# Designing a three-helix binder against a SnoaL-like domain protein

The target is a SnoaL-like domain protein from Mycolicibacterium; the stretch shown may be one domain of a longer chain. The binder is an 85-residue minibinder.

Target sequence: MTTAEQARALIGSFAEALNRRDASALASLFTEDADFVDFRGHWLRGRPAIRDGHIRAFDGLLAAGTTTWRDVTVDDLGHGLLVCHGLWTIAAHEHPDGSHVPERQGVITFLIESTADGLRIRAGQNTEQT

Starting binder sequence: MSEERVEEILEKVKEYFAPLFDGPLAKSVAEVKIKKAREEGKLKSLEDLEEILLEAAKTVYKYWGEDFTEEDKEKFRKFLREVMA

Modelled complex:
């Protein structure tokens, strides 16, 4: 399995964890000291904050819906680093409280690094498209 | 109060939240709260509607991971009173 194929699999696992509302699984895809900036600009610093931030999101806007990738790009920079972009869509759906969530789209930039335990996300930045 | 009046107020709520978060979602959250309040016999006045819409705003802020501060609440209450006048 090439490094690029491994990076695509990791990005696939990110959406799968979101779709299961599994914050622990999601956080495990990150390095311990990773950074994630969510679509509202909240800066989640470190794996515990990334987990806890997503627990809150799964109790809010992300309580339902299915994230899919329209496209995933992988740019292998060498030296165990990759820059990737995932273009996500969440189709319109009903929130558990009965409210209607319209279709949403955006882009996540991923900085991925090779570690002793495989590829992990070192940093992520999510931008929602209007 | 008439359903037409409530809908007029909801369109204003949608407009209020459009630049802050998502207008259509905010309107839908408000509709859900209003429906529940009607089923429970808790919507009898404009004052009731104001409190229901404040709770809806709190829910909208929560969905975006934001605090609904006392300043936010006072700003939205002022807006609602102008719309309801």
């Amino acid at each position: 399995m090439t490094t690029a194929e491994q990076a695509r699999a990791l990005i696939g696992s990110f959406a799968e964890a979101l779709n299961r509302r599994d914050a622990s699984a999601l956080a495990s895809l990150f390095t311990e000291d990773a950074d994630f900036v969510d679509f509202r600009g909240h800066w989640l610093r470190g794996r515990p904050a990334i987990r806890d931030g997503h627990i809150r999101a799964f109790d809010g806007l992300l309580a339902a819906g299915t994230t899919t990738w329209r496209d995933v790009t992988v740019d292998d920079l060498g030296h165990g680093l990759l820059v990737c972009h995932g273009l996500w869509t969440i189709a319109a759906h009903e929130h558990p409280d009965g409210s209607h969530v319209p279709e949403r789209q955006g882009v996540i930039t991923f900085l991925i690094e090779s570690t002793a335990d495989g590829l992990r996300i070192r940093a992520g930045q999510n931008t929602e498209q209007t | 109060m008439s359903e037409e009046r409530v809908e007029e107020i909801l369109e204003k709520v949608k407009e209020y939240f459009a630049p802050l978060f998502d207008g259509p979602l905010a309107k839908s959250v408000a509709e859900v709260k209003i429906k529940k309040a009607r089923e429970e016999g808790k919507l009898k006045s404009l004052e009731d509607l104001e409190e229901i819409l404040l709770e809806a705003a709190k829910t909208v802020y929560k969905y975006w991971g934001e605090d609904f501060t006392e300043e936010d609440k006072e700003k939205f209450r002022k807006f609602l009173r102008e719309v309801m006048a």

Every structure and every binding outcome described here is computed by a predictive model; none is measured.

The site on the target combines strand residues, among them His42, Val101, Ser99 and His100, with loop residues such as Phe39, Arg40, Gly60, Leu61 and Asp97. It offers aromatic and aliphatic surface, exposed backbone, and charges of both signs.

The starting binder meets it with three helices. On helix 1, Phe21 packs against target Arg40. On helix 2, Leu25 lies on Val101, Ser28 hydrogen-bonds to the backbone of His100, and Val32 covers Gly98 and Ser99. On helix 3, Lys62 forms a salt bridge with Asp59, Tyr63 touches Gly60, Leu61 and His95 and hydrogen-bonds to His95 and Asp97, and Trp64 covers Phe39, Arg40 and Leu61. Just beyond, Glu66 pairs with Arg40 and hydrogen-bonds to His42. This design is the first incumbent, meaning the best design so far, and each variant below is compared with the incumbent of its moment.

## 1. Histidine in place of Lys62

Modeling suggests that, upon putting histidine in place of Lys62 on helix 3, the binder retains its affinity for the target. The incumbent stays as it was. Lys62 packs on target Asp59 and forms a salt bridge with it. His62 gives up that salt bridge but hydrogen-bonds to both the side chain and the backbone of Asp59. Elsewhere, binder Asp67 picks up a salt bridge with target Arg56. The likely reason for the even result is that one polar interaction with Asp59 stands in for another.

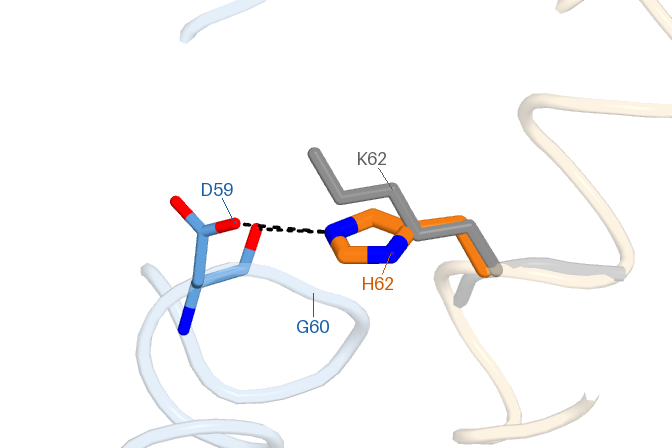
Histidine in place of Lys62, with the old side chain in gray, the new one in orange, and target residues Asp59 and Gly60 in blue. The close-ups each come from a single predicted structure, whose polar contacts are dashed; a bond that most other predictions lack is treated as absent in the text.

## 2. Valine in place of Leu25, tyrosine in place of Trp64

As for valine in place of Leu25 together with tyrosine in place of Trp64, the binder is predicted to end up binding better. Both changes are carried forward into a new incumbent. On helix 2, Leu25 sits on target Val101, while the shorter Val25 sits on Pro102 instead. On helix 3, Tyr64 covers the same three residues as the tryptophan did: Phe39, Arg40 and Leu61. Tyrosine is smaller but still aromatic, which probably lets it hold that surface. The changes come as a pair, so the gain can't be assigned to either one.

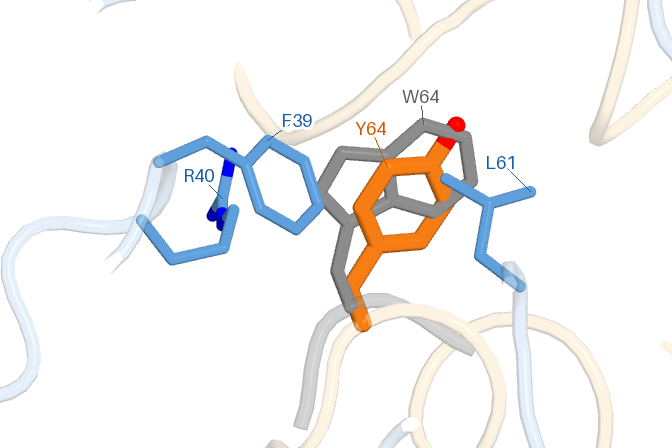
Tyrosine in place of Trp64, shown with target residues Phe39, Arg40 and Leu61.

## 3. Asparagine in place of Asp22, glycine in place of Ala26

Per the model, binding after asparagine replaces Asp22 and glycine replaces Ala26, relative to the incumbent, moves sharply downward. Neither change is kept. Asp22, in the loop between helices 1 and 2, makes only slight contact with target Pro102, and Ala26 on helix 2 has no lasting contact at all. The model can't place this variant reliably, so there are no new contacts to compare. Glycine is known to make helices more flexible, which may contribute, but the old contacts alone don't account for so large a loss.

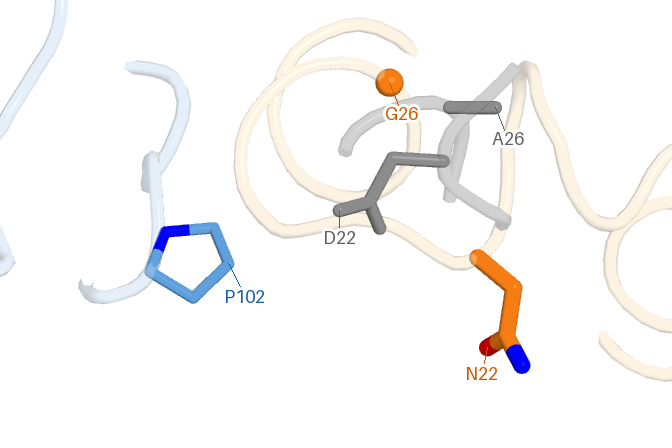
Asparagine in place of Asp22 and glycine in place of Ala26, laid onto the earlier design's pose near target residue Pro102.

## 4. Histidine in place of Phe21, glutamate in place of Asp22

Modeling suggests that, upon histidine replacing Phe21 and glutamate replacing Asp22, the binder loses a great deal of affinity for the target. The incumbent stands. Phe21, at the end of helix 1, packs on target Arg40; Asp22 beside it only grazes Pro102. Once again the variant has no dependable predicted position. Glutamate keeps the negative charge of Asp22, so the loss of the phenylalanine is the more obvious suspect, though the pair can't be separated here.

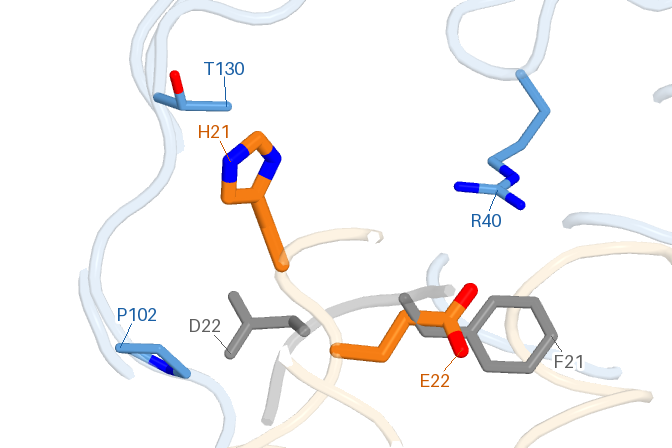
Histidine in place of Phe21 and glutamate in place of Asp22, laid onto the earlier design's pose near target residues Arg40, Pro102 and Thr130.

## 5. Histidine in place of Phe21, tyrosine in place of Gly65

As for histidine in place of Phe21 combined with tyrosine in place of Gly65, the binder is expected to end up binding far worse. The incumbent is unchanged. This time the model does give a readable interface. His21 leaves target Arg40 and rests on Thr130. Tyr65, in the loop after helix 3, gains a great deal: it packs on Asp38, Phe39, His42, Arg56 and Ala57 and hydrogen-bonds to Asp38, where Gly65 had only grazed His42. Binder Asp22 also gains a salt bridge with Arg40. Against that, Val25 loses Pro102 and Glu66 loses its hydrogen bond to His42. The new contacts evidently don't make up for what is lost, perhaps because the bulky Tyr65 disturbs its surroundings.

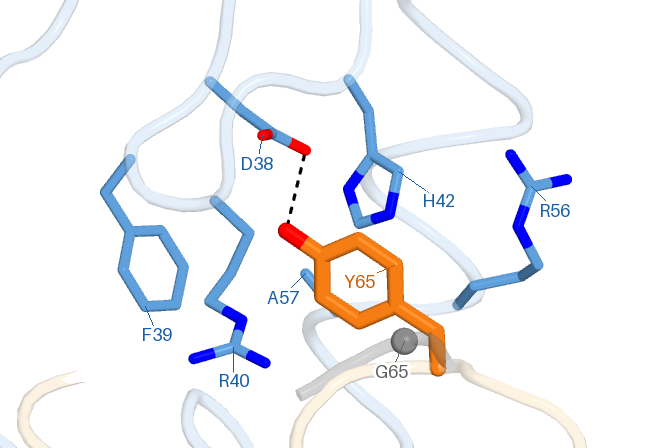
Tyrosine in place of Gly65, shown with target residues Asp38, Phe39, Arg40, His42, Arg56 and Ala57.

## 6. Arginine in place of Asp22

Per the model, binding after arginine replaces Asp22, relative to the incumbent, moves steeply downward. Asp22 stays. This is a single change, so the loss belongs to this position. The aspartate makes only light contact with target Pro102, and the arginine variant cannot be placed with any confidence. Arginine reverses the charge and is much larger; either could be responsible, but the contacts don't say which.

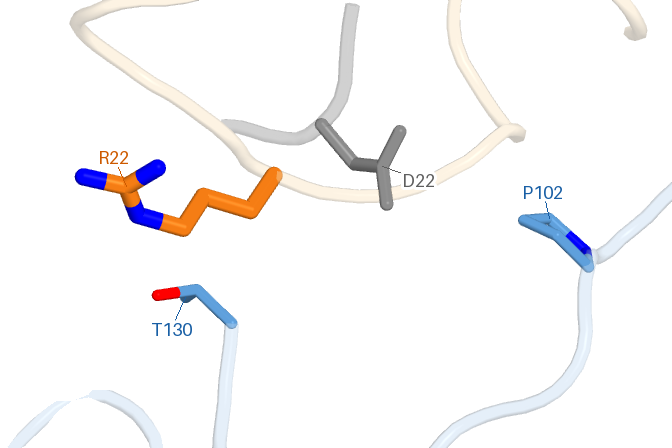
Arginine in place of Asp22, laid onto the earlier design's pose near target residues Pro102 and Thr130.

## 7. Glutamate in place of Phe21

Modeling suggests that, upon glutamate replacing Phe21, the binder loses affinity for the target. Phe21 is kept. The new side chain moves from target Arg40 to Thr130. Neighboring Leu20 now packs on Arg40 but loses its own backbone's hydrogen bond to that residue, and Asp22 forms a salt bridge with it. Further away, Val25 comes off Pro102 and Glu66 loses its hydrogen bond to His42. The probable reason is that glutamate has no aromatic face to lay against Arg40, and the neighbors only partly fill in.

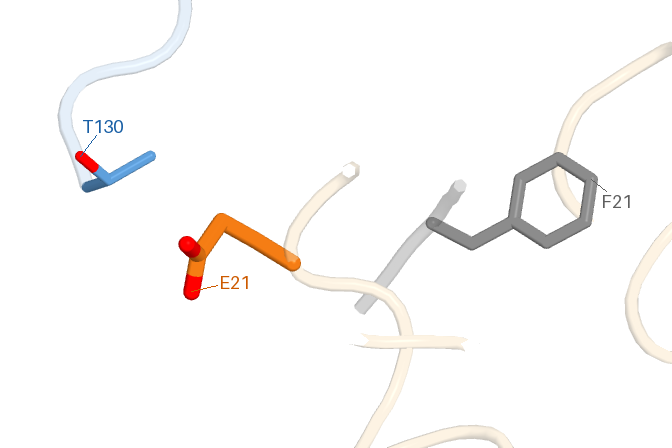
Glutamate in place of Phe21, with the old binder laid onto the new pose near target residue Thr130.

## 8. Threonine in place of Glu66

As for threonine in place of Glu66, the binder is predicted to end up binding worse. The glutamate remains. In the loop after helix 3, Glu66 forms a salt bridge with target Arg40 and a hydrogen bond to His42. Thr66 has no steady contact with the target. Threonine is short and uncharged, so it can't replace the salt bridge, which is the likely cost.

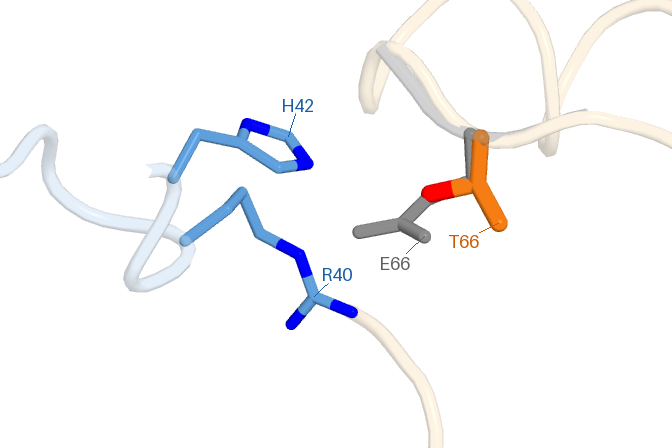
Threonine in place of Glu66, shown with target residues Arg40 and His42.

## 9. Asparagine in place of Val25, leucine in place of Ser28

Per the model, binding after asparagine replaces Val25 and leucine replaces Ser28, relative to the incumbent, moves far downward. Both original residues stay. On helix 2, Val25 packs on target Pro102, while Ser28 packs on Ser99 and His100 and hydrogen-bonds to the backbone of His100. The model finds no trustworthy arrangement for the variant. The swap puts a polar group where a nonpolar one sat and a nonpolar group where a hydrogen bond was made, a plausible double mismatch, but the share of each is unknown.

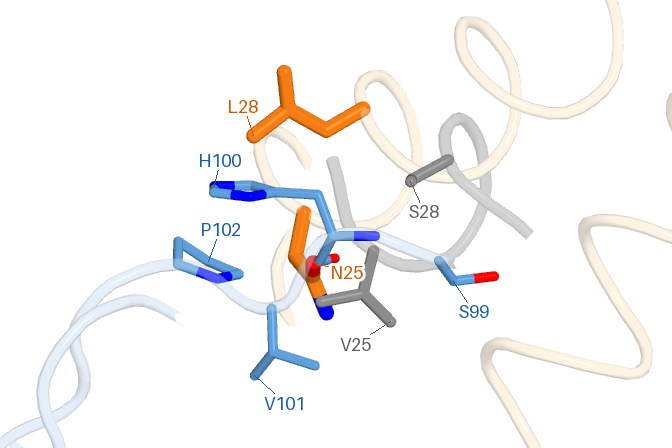
Leucine in place of Ser28 and asparagine in place of Val25, shown with target residues Ser99, His100, Val101 and Pro102.

## 10. Phenylalanine in place of Tyr63

Modeling suggests that, upon phenylalanine replacing Tyr63, the binder loses much of its affinity for the target. The tyrosine is retained. On helix 3, Tyr63 packs on target Gly60, Leu61 and His95, shares a backbone-to-backbone hydrogen bond with Leu61, and hydrogen-bonds to His95, Asp97 and Ser99. Phenylalanine differs only by lacking the hydroxyl group, yet the predicted pose is no longer reliable. The inference is that the ring alone is not enough, and that the hydroxyl's polar contacts matter here.

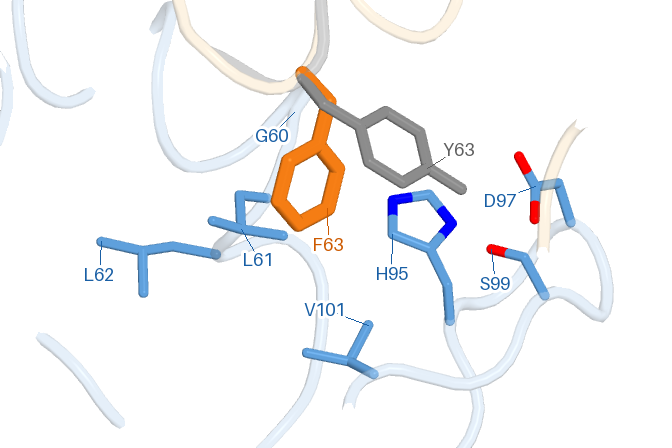
Phenylalanine in place of Tyr63, laid onto the earlier design's pose near target residues Gly60, Leu61, His95, Asp97 and Ser99.

## 11. Serine in place of Val32

As for serine in place of Val32, the binder is expected to end up binding better. The change is carried forward, and the incumbent now has Val25, Ser32 and Tyr64. On helix 2, Val32 packs on target Gly98 and Ser99. Ser32 stays on Ser99 and adds a hydrogen bond to the backbone of His100. The rest of the interface shifts as well: Ser28 reaches Pro102 and Tyr63 packs on Asp97, while Lys62 loses its salt bridge with Asp59 and Tyr63 loses Gly60 and its hydrogen bond to His95. Binder Asp22 also comes near Glu128, a like charge. The new hydrogen bond to exposed backbone is the likeliest source of the gain.

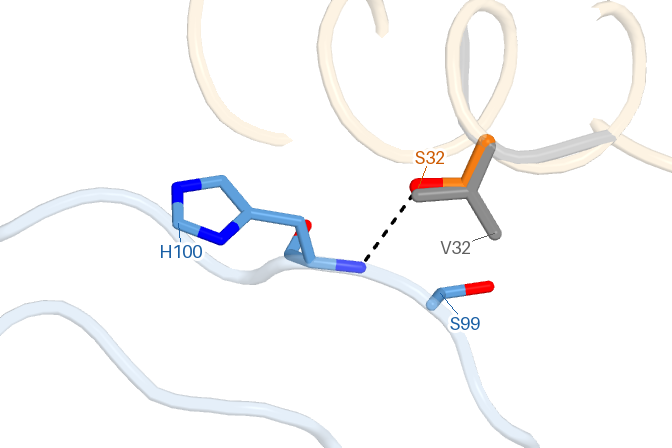
Serine in place of Val32, with the old binder laid onto the new pose near target residues Ser99 and His100.

## 12. Glutamate in place of Val25

Per the model, binding after glutamate replaces Val25, relative to the incumbent, moves sharply downward. The valine stays. Val25 packs on target Pro102; Glu25 turns to Leu61 instead. Binder Pro24 takes over at Pro102, and Lys62 regains its salt bridge with Asp59, but Ser28 no longer packs on His100 or Pro102. A charged side chain is probably a poor match for this largely nonpolar spot.

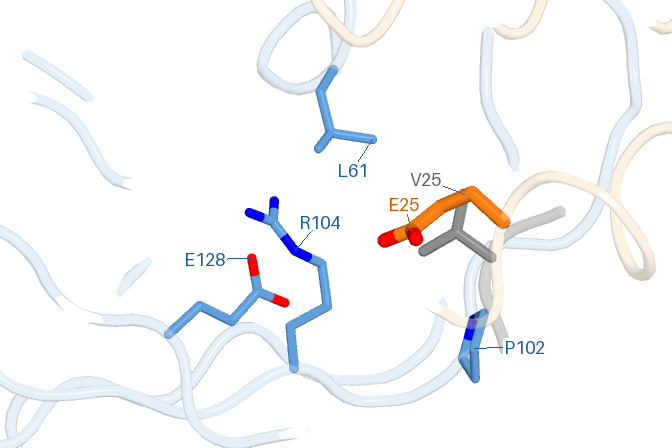
Glutamate in place of Val25, shown with target residues Leu61, Pro102, Arg104 and Glu128.

## 13. Isoleucine in place of Phe21, alanine in place of Ser32

Modeling suggests that, upon isoleucine replacing Phe21 and alanine replacing Ser32, the binder loses a large part of its affinity for the target. Neither is adopted. Ile21 makes only faint contact with target Arg40, where the phenylalanine packed firmly. Ala32 still lies on Ser99 but can't hydrogen-bond to the backbone of His100. Tyr63 gains a hydrogen bond to Ser99, and Ser28 loses Pro102. Each change removes a contact, so the loss may come from either or both.

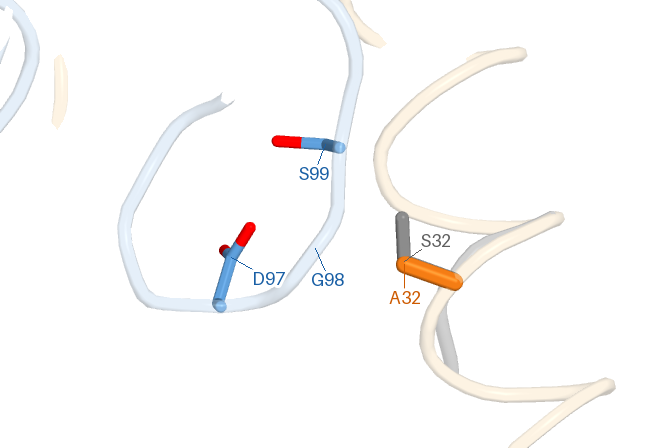
Alanine in place of Ser32, with the old binder laid onto the new pose near target residues Asp97, Gly98 and Ser99.

## 14. Glutamine in place of Phe21

As for glutamine in place of Phe21, the binder is predicted to end up binding worse. The incumbent holds. Gln21 moves from target Arg40 to Thr130, much as the glutamate did. Leu20 packs on Arg40, Asp22 forms a salt bridge with it and moves away from Glu128, and Lys62 recovers its salt bridge with Asp59. Even with these additions the variant falls short, which suggests that the aromatic contact with Arg40 is hard to replace.

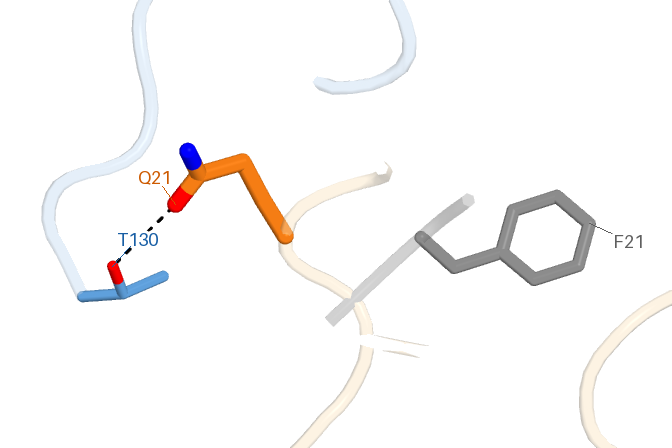
Glutamine in place of Phe21, with the old binder laid onto the new pose near target residue Thr130.

## 15. Arginine in place of Tyr63, isoleucine in place of Tyr64

Per the model, binding after arginine replaces Tyr63 and isoleucine replaces Tyr64, relative to the incumbent, moves far downward. Both tyrosines stay. Tyr63 packs on target Leu61, His95 and Asp97 and hydrogen-bonds to Asp97; Tyr64 covers Phe39, Arg40 and Leu61. With both replaced, the model loses its confident placement. Two aromatic rings vanish from the middle of the interface at once, a likely cause, though the two positions can't be told apart.

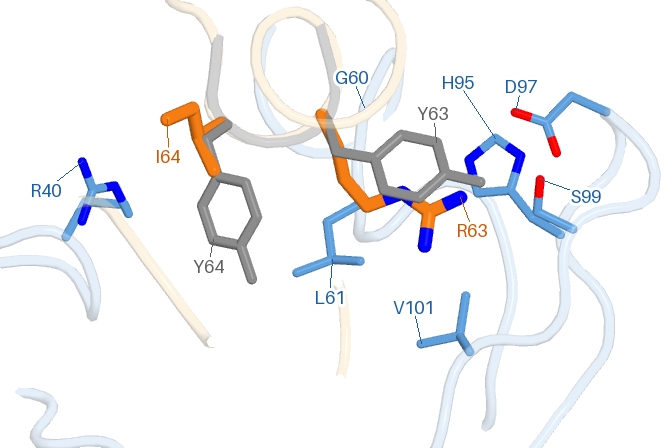
Arginine in place of Tyr63 and isoleucine in place of Tyr64, laid onto the earlier design's pose near target residues Arg40, Leu61, His95 and Asp97.

## 16. Histidine in place of Tyr63

Modeling suggests that, upon histidine replacing Tyr63, the binder loses a great deal of affinity for the target. The tyrosine is kept. His63 preserves the backbone pairing with target Leu61 and still packs on Leu61 and His95, but it makes no contact with Asp97. Since most of the rest survives, the missing packing and hydrogen bond at Asp97 are the probable reason.

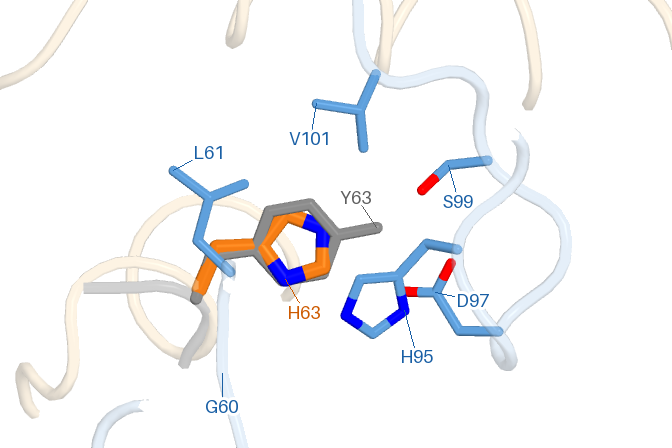
Histidine in place of Tyr63, shown with target residues Gly60, Leu61, His95, Asp97 and Ser99.

## 17. Asparagine in place of Phe21, isoleucine in place of Val29

As for asparagine in place of Phe21 together with isoleucine in place of Val29, the binder is expected to end up binding far worse. Neither is carried forward. Asn21 hydrogen-bonds to the backbone of target Glu128 and packs on Thr130, but leaves Arg40 to Leu20. On helix 2, Ile29 touches Ser99 and His100 as lightly as Val29 did. Tyr63 even regains Gly60 and a hydrogen bond to His95. The loss of the aromatic ring at position 21 is the likelier cause, although the isoleucine can't be cleared.

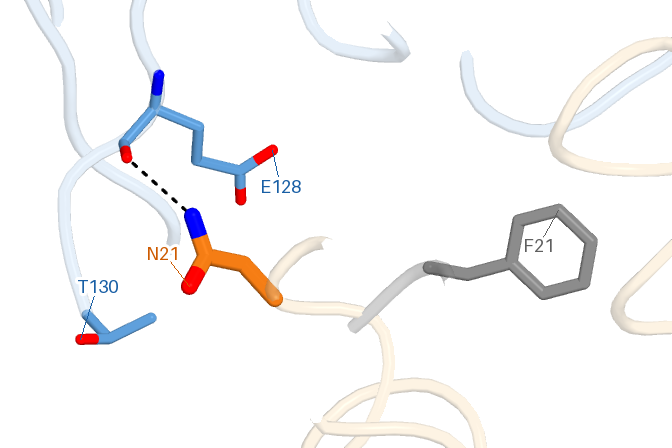
Asparagine in place of Phe21, with the old binder laid onto the new pose near target residues Glu128 and Thr130.

## The final design

The best design overall is the incumbent from variant 11. It differs from the start by valine at 25, serine at 32 and tyrosine at 64, and it is predicted to bind far better than the starting design.

Final binder sequence: MSEERVEEILEKVKEYFAPLFDGPVAKSVAESKIKKAREEGKLKSLEDLEEILLEAAKTVYKYYGEDFTEEDKEKFRKFLREVMA

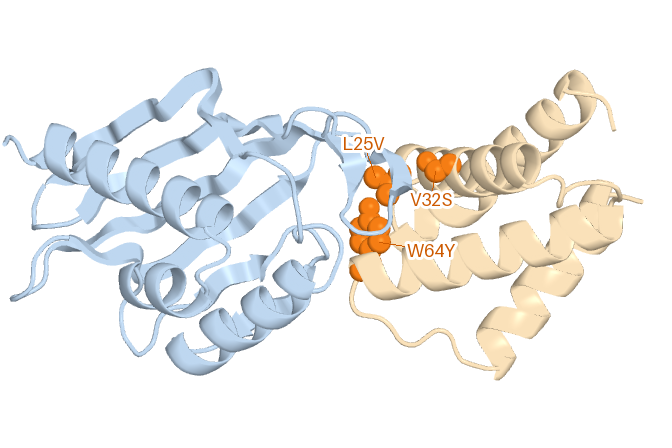
The whole final complex, with the target in pale blue, the binder in pale orange, and the side chains that differ from the start as orange spheres.

## What this target wants from a binder

The predictions favor an aromatic residue at binder position 21, lying on target Arg40. Every replacement tried there, whether polar, charged or aliphatic, comes out worse, and the glutamate and glutamine variants show this without a second change.

Position 63 calls for tyrosine in particular. Phenylalanine keeps the ring without the hydroxyl, histidine loses Asp97, and both fall far behind. At position 64, tyrosine serves well over Phe39, Arg40 and Leu61; isoleucine fails only in company with a change at 63, so the need for a ring there is likely but not isolated.

Helix 2 needs a mixed face. Position 25 favors a small nonpolar side chain against Pro102, and glutamate there is costly. Positions 28 and 32 favor serine, which can hydrogen-bond to the backbone of His100. The gain from serine at 32 is isolated; the case for serine at 28 rests on a paired change.

Asp22 is best left alone: arginine there is strongly disfavored, for reasons the contacts don't reveal. An acidic residue at 66, facing Arg40 and His42, is also favored, though it was tested only before serine arrived at 32. Position 62 looks more tolerant, with lysine and histidine predicted to be equivalent in the starting design.

Above all, new contacts are no guarantee of a better prediction. Several variants gain salt bridges or packing and still fall behind, so the aromatic contacts at 21 and 63 should be protected before anything is added at the edges.